# Substitutions in a minibinder against a haloacid dehalogenase-like hydrolase

A tryptophan, set among phenylalanines and basic residues on a largely helical surface, marked the binding site on the haloacid dehalogenase-like hydrolase of Rhodohalobacter sp. SW132. The binder was a 64-residue, three-helix miniprotein. All structures and binding outcomes were computed, and none was measured.

Target sequence (possibly one domain of the protein): MVKKKLVVIDLDHTLIGVDSFRFYINKKIKNGSFYALILKWLRRFRFIRLEDFKKYTIRLILEEDPELNNLTGNLTSFLNEPLLNKLKSEFVGDEFELLILSASPDNYVRILGERLQINAKGSHFENDTKTFMHIHGKGKIDYLLHHFPKDTYNYEYAISDSITDEKLLSLFKKSELIEPFKIKDAK

Starting binder: SLKDLSRGTKRAIMLIAIIAALEYYKKTGGKHKKELVQALSNLYEALEDETEEEAEERRLRKRR

The predicted pose of the binder on its target:
Amino acid sequence: MVKKKLVVIDLDHTLIGVDSFRFYINKKIKNGSFYALILKWLRRFRFIRLEDFKKYTIRLILEEDPELNNLTGNLTSFLNEPLLNKLKSEFVGDEFELLILSASPDNYVRILGERLQINAKGSHFENDTKTFMHIHGKGKIDYLLHHFPKDTYNYEYAISDSITDEKLLSLFKKSELIEPFKIKDAK
Amino acid sequence: SLKDLSRGTKRAIMLIAIIAALEYYKKTGGKHKKELVQALSNLYEALEDETEEEAEERRLRKRR
Repeated sequence: MVKKKLVVIDLDHTLIGVDSFRFYINKKIKNGSFYALILKWLRRFRFIRLEDFKKYTIRLILEEDPELNNLTGNLTSFLNEPLLNKLKSEFVGDEFELLILSASPDNYVRILGERLQINAKGSHFENDTKTFMHIHGKGKIDYLLHHFPKDTYNYEYAISDSITDEKLLSLFKKSELIEPFKIKDAK
Repeated sequence: SLKDLSRGTKRAIMLIAIIAALEYYKKTGGKHKKELVQALSNLYEALEDETEEEAEERRLRKRR
């Protein structure tokens, strides 16, 4: 069997010009949410776990945007279009598996991936094991080795903006560590 | 500089400010919500010197 070639793409500050989770929290604060501000404070001082911070924030998003269409629609205005076009033109064909892999909540990461027609995975609660899977640093590596094992995938290319992904990037035939891509939110 | 304050002091200042803002918000029947939250956010940012992600990256760079 010819192995598929895996292409891994970081989301925040790589494929989009913001940190998507911070973007939402800060937007809710701008619009007068005490709850969003208190969550941010509780997490900063470690009164809540990172899992709880993400869970409560997602719950807040879903209250006003149950289909996540507004959030994911807003995020497309921050797309790194040159990079996206380059990746899609360079890694064309059925031999390639493009994967967006993000510490951001899978709830909206998956939907953003659907909009871009690229498989995507974010941090998620695994019902089978009742554990939070944090897709960050070593967690990205663990996820890839389990779901994209090297006996069935060649790790062809990876791109990220963060040194927290340095070990992940080292597993790939070719990789890039870029300067964080940033687009300022004008509104 | 507020950024030079200890972590414990920063935590206490932010807690006191949140409590005061919530009491004022309740006392006024919910008026000035956006202004109060923005004032607290400005205070939070004035106290913040490094994000969680920036701190992790700094630690990883030290290991290299």

Binder helix 1 lay against target W41, F45 and F47, helix 2 against target I29, F34 and L37, and helix 3 against target arginines and the loop bearing I163. Substitutions always refer to the binder. Each candidate was built on, and compared with, the best design so far, called the reference.

## R11V+L15N

With the starting design as the baseline, R11V+L15N raised predicted affinity. In helix 1, V11 kept the arginine's contacts with target F45 and F47 and added W41, while N15 replaced leucine's packing on that tryptophan with a hydrogen bond. A small nonpolar residue plausibly suited this aromatic patch, although neither substitution was isolated. The candidate became the reference.

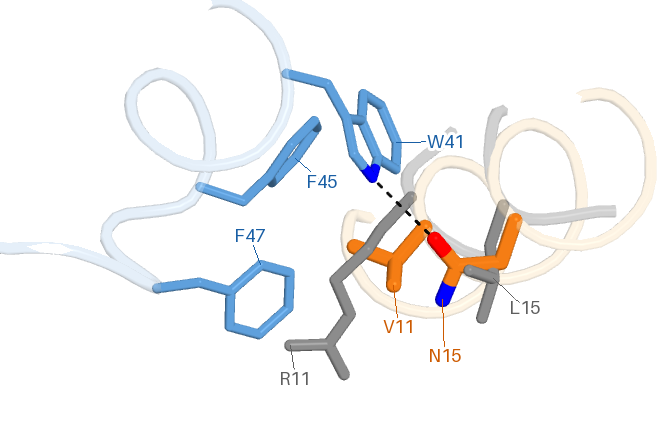
R11V+L15N beside target W41, F45 and F47, with old side chains in gray, new ones in orange and target residues in blue. Here and below, any dashes link polar atoms that lie close in one sampled model; some don't hold up in repeat predictions, and the text doesn't count them.

## M14I+I18M+L22M

Introducing M14I+I18M+L22M gave much looser predicted binding. Along helix 1, I14 added target F45 to its W41 contact, M18 left W41 and reached F34 and L37, and M22 stayed on F34. Binder V11 and N15 also lost their hold on W41, suggesting that the new contacts did not compensate for a disturbed fit around the tryptophan.

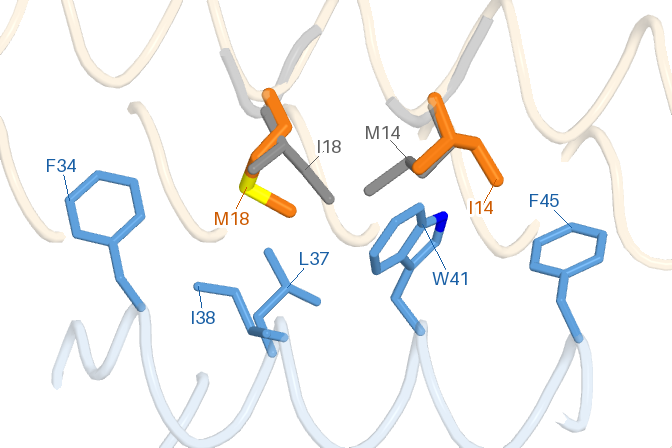
I18M and M14I with target F34, L37, I38, W41 and F45.

## R7K+N15D+L60F

The prediction for R7K+N15D+L60F was greatly weakened binding. In the reference, R7 and N15 of helix 1 hydrogen-bonded to the target F45 backbone and W41, respectively, and L60 of helix 3 rested on target I163 and T164. The candidate could not be placed reliably on the target, leaving no contacts to explain the loss.

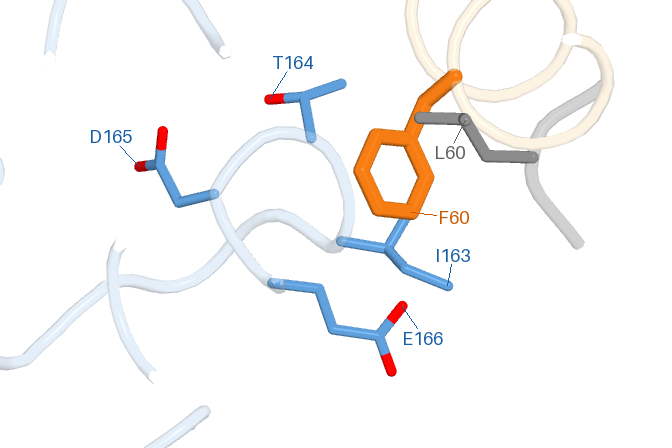
L60F, laid onto the reference pose, near target I163, T164, D165 and E166.

## S41N+E48V

Next to the reference, S41N+E48V was predicted to bind better. Whereas S41 in helix 2 only grazed target I29 and L37, the longer asparagine sat against both and hydrogen-bonded to target K40. In the following loop, V48 settled onto target R44 and F45, where glutamate had scarcely reached R44. The closer fit apparently outweighed lost salt bridges from binder D49 and E52. Both substitutions were carried forward.

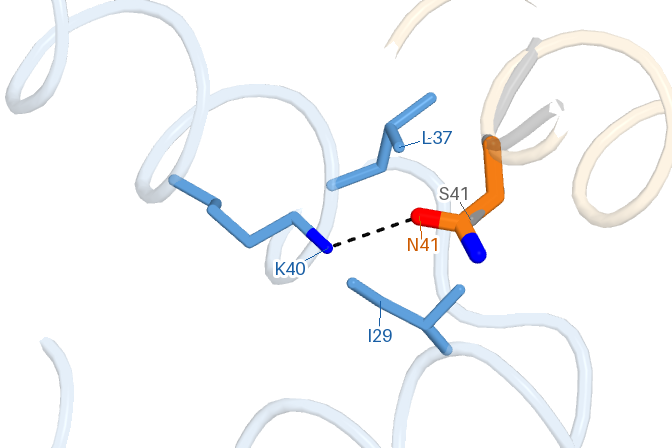
S41N among target I29, L37 and K40.

## V11A+E52D

V11A+E52D kept predicted affinity at about the reference level. A11 retained target F45 and F47 but lost W41, and binder N15 switched from hydrogen bonding to packing against that tryptophan. In helix 3, D52 formed salt bridges with target R44 and R46, where glutamate had simply leaned on R46. These changes may have been minor or may have cancelled, and neither substitution was kept.

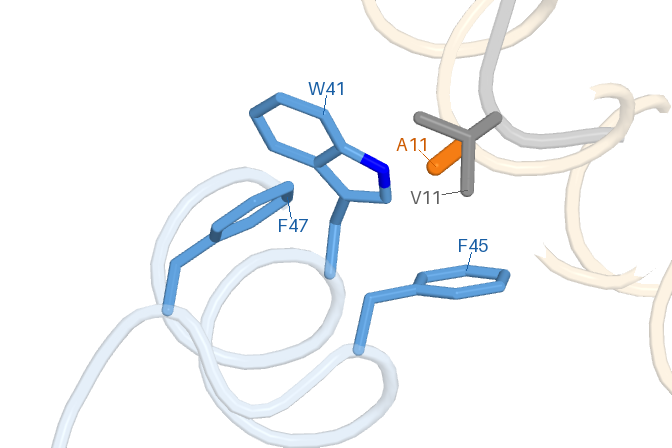
V11A facing target W41, F45 and F47.

## K34E+L47M

With K34E+L47M, modelled binding held roughly steady. In helix 2, E34 preserved the contact with target N31 and added G32, while M47 touched target W41 as leucine had. Neither side chain at position 34 formed a salt bridge with the target, which may explain the tolerance of a charge reversal. The reference stood.

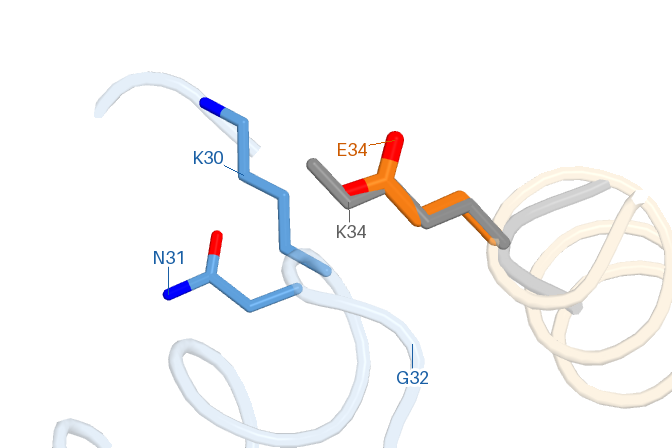
K34E near target K30, N31 and G32.

## K27A+E52D

The computed outcome for K27A+E52D was essentially unchanged binding. Position 27 in helix 1 had no persistent target contact with either residue. D52 again paired with target R46 without evident benefit, suggesting that either acid served here. The reference was retained.

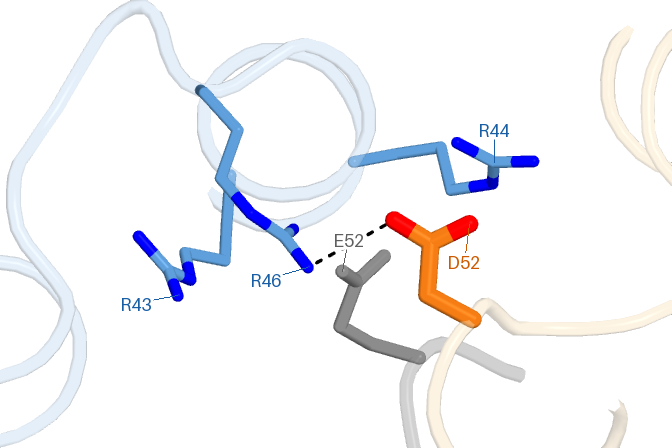
E52D alongside target R43, R44 and R46.

## R7M+V11A+E23K

Compared with the reference, R7M+V11A+E23K was predicted to bind better. All three lay in helix 1. M7 covered target F45 as arginine had, but without a positive charge near the target's arginines. A11 kept target F45 and F47 and accepted a backbone hydrogen bond from W41, while binder N15 shifted to packing on that ring. Position 23 remained out of steady contact.

V11A had brought no gain alongside E52D, so the improvement could not be assigned to alanine alone. This candidate became the reference.

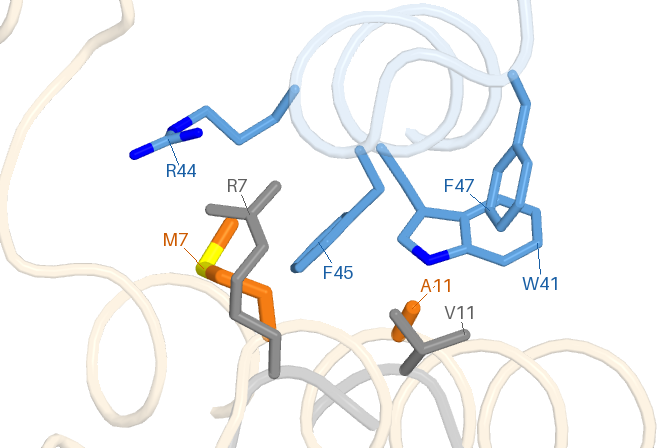
V11A and R7M with target W41, R44, F45 and F47.

## L22F+L40I

Against the updated reference, L22F+L40I lowered predicted affinity. Both leucines, in helices 1 and 2, had pressed on target F34. F22 only brushed it, I40 kept just target L37, and binder L36 lost F34 as well. Loosened packing around this ring probably accounted for the decline.

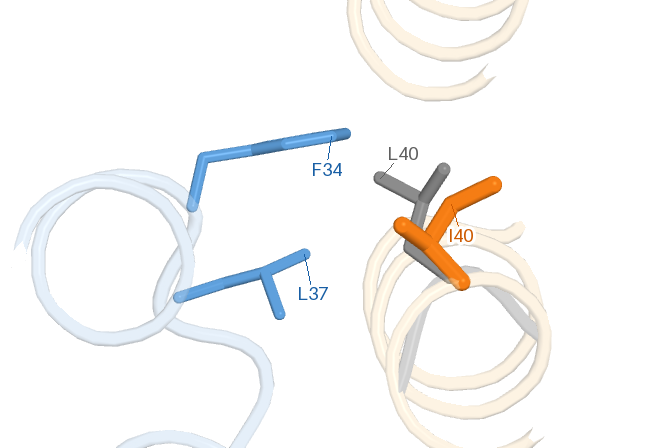
L40I next to target F34 and L37.

## N41Y+L47M

Introducing N41Y+L47M led to looser modelled binding. Y41 still met target I29 and L37 but lost the hydrogen bond to K40, and the salt bridge from binder E45 to that lysine disappeared. Position 47 made no lasting contact before or after. Because L47M had been tolerated in an earlier pair, the bulky tyrosine was the likelier cause.

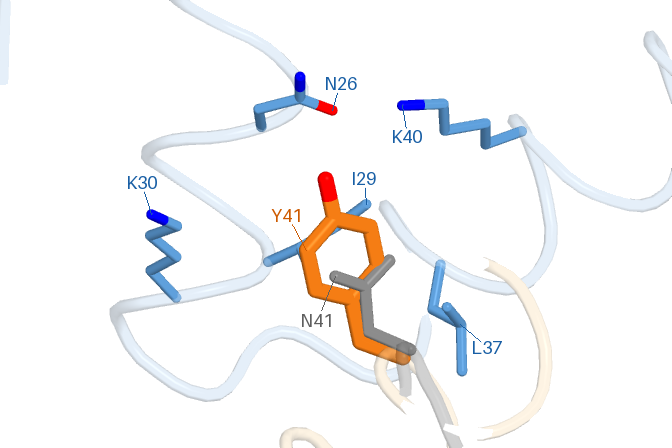
N41Y with target N26, I29, K30, L37 and K40.

## N15I+N41D

Binding was predicted to weaken with N15I+N41D. I15 lay on target W41 as asparagine had, and D41 kept target I29 and L37 while converting the K40 hydrogen bond into a salt bridge. These direct contacts did not explain the decline. However, binder A11 lost its bond to target W41 and binder V48 left target F45, hinting at a shifted fit.

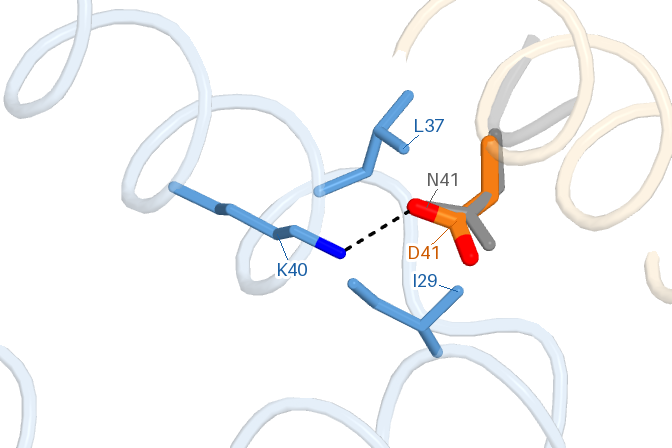
N41D beside target I29, L37 and K40.

## L36M+L40I+E52Q

Next to the reference, L36M+L40I+E52Q was expected to bind far worse. M36 in helix 2 stayed on target F34, but I40 again lost it. Neutral Q52 replaced the salt bridges to target R43 and R46 with hydrogen bonds to R43 and the R44 backbone. Both poorer ring packing and the loss of charge pairing could have contributed.

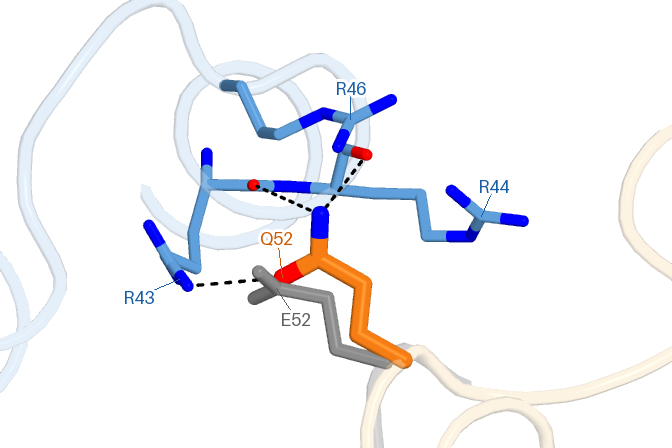
E52Q among target R43, R44 and R46.

## M14L+E52D

Relative to the reference, M14L+E52D sharply lowered predicted affinity. D52 preserved both salt bridges, and this substitution had been tolerated in earlier candidates, pointing to M14L as the probable cause. Like isoleucine before it, L14 touched target W41 and F45, while binder A11 and N15 lost their W41 interactions. Unbranched methionine may have accommodated the tryptophan better than either branched residue.

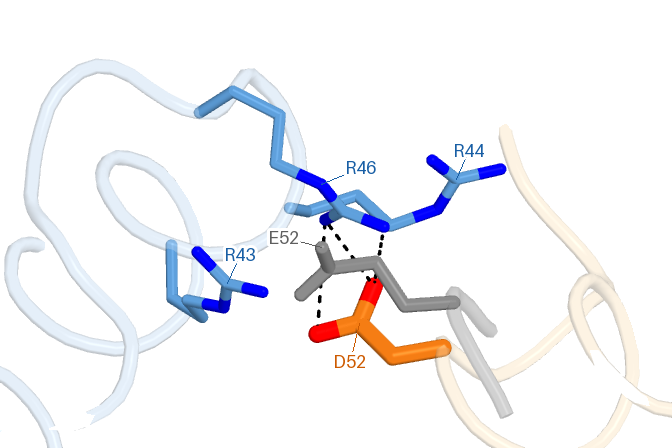
E52D with target R43, R44 and R46.

## V37F+Y44Q

With V37F+Y44Q came much looser predicted binding. In helix 2, V37 had nestled against target I29, G32, S33 and F34, and Y44 had lain along target K40 and R44. No dependable binding arrangement emerged for the candidate. Crowding by phenylalanine and loss of the tyrosine's flat surface were both possible, but unresolved, explanations.

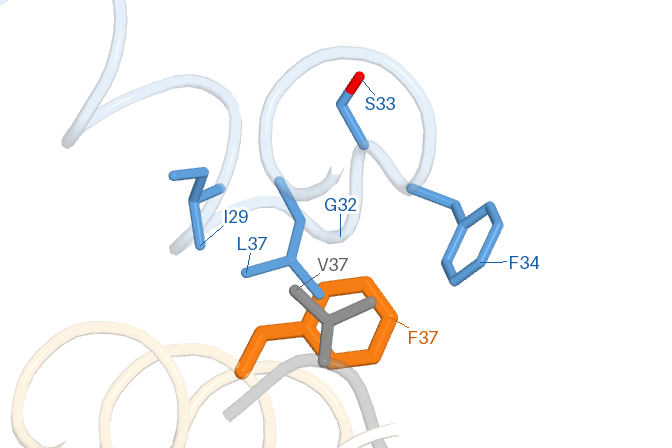
V37F at target I29, G32, S33, F34 and L37.

## A11E+L36I+V48E

The prediction for A11E+L36I+V48E was a large loss of binding. E11 put a charge against target F45 and F47 and lacked the backbone bond to W41, while I36 kept target F34. E48 left target R44 and F45 for a salt bridge with R22. Although the site was basic, acids appeared ill suited to these positions beside aromatic rings.

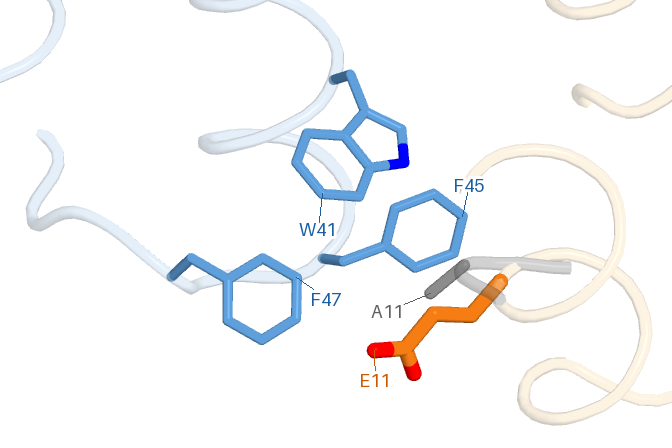
A11E against target W41, F45 and F47.

## K10R+V37T

Beside the reference, K10R+V37T was predicted to bind worse. R10 in helix 1 touched target F45 as lysine had. T37 hydrogen-bonded to the target I29 backbone but lost S33, and contacts from binder N41 to target L37 and binder E53 to target R22 disappeared. A hydroxyl may have fitted this snug position less well than valine's methyl group, although K10R could also have contributed.

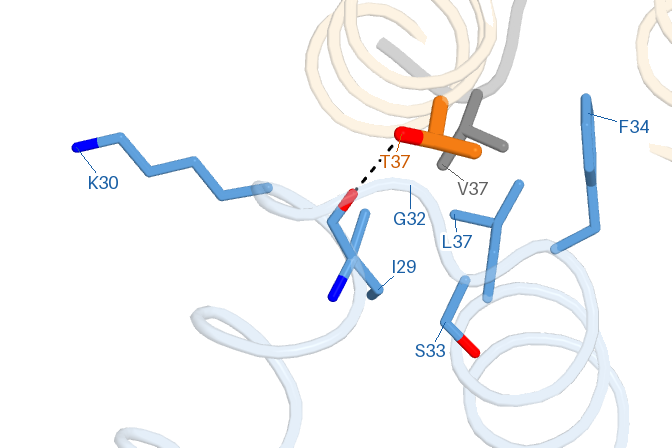
V37T with target I29, K30, G32, S33, F34 and L37.

## Final design and preferences of the target

The best design carried R7M+R11A+L15N+E23K+S41N+E48V. It had a confidently modelled interface and was predicted to bind far better than the starting design.

Final binder: SLKDLSMGTKAAIMNIAIIAALKYYKKTGGKHKKELVQALNNLYEALVDETEEEAEERRLRKRR

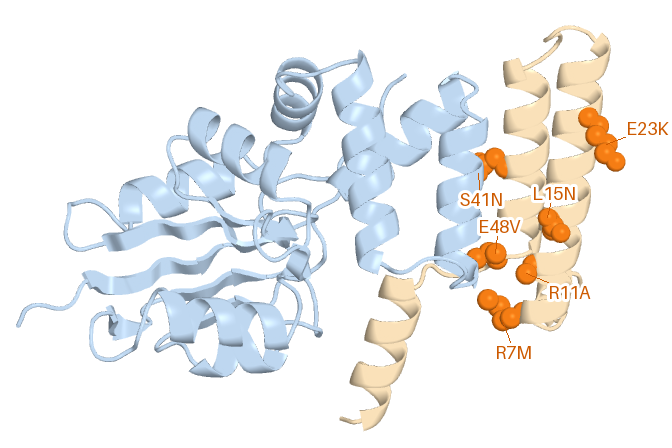
The final complex, with the target in pale blue, the binder in pale orange and side chains that differ from the start as orange spheres.

Because substitutions came in groups, individual preferences remained inferences. Around target W41, F45 and F47, the predictions favored a small nonpolar residue at binder position 11, methionine at 7 and 14, asparagine at 15, isoleucine at 18 and valine at 48. Around target F34, they favored leucines at 22 and 40 and a compact valine at 37. Target K40 was best matched by binder N41, and target R43 and R46 by an acid at 52.

Within the binder, the predictions argued against branching at 14, acids at 11 and 48, large rings at 37 and 41, and loss of charge at 52. Above all, they favored preserving the fit around target W41 and F34, whose disruption often accompanied weaker predicted binding even when new polar bonds formed elsewhere.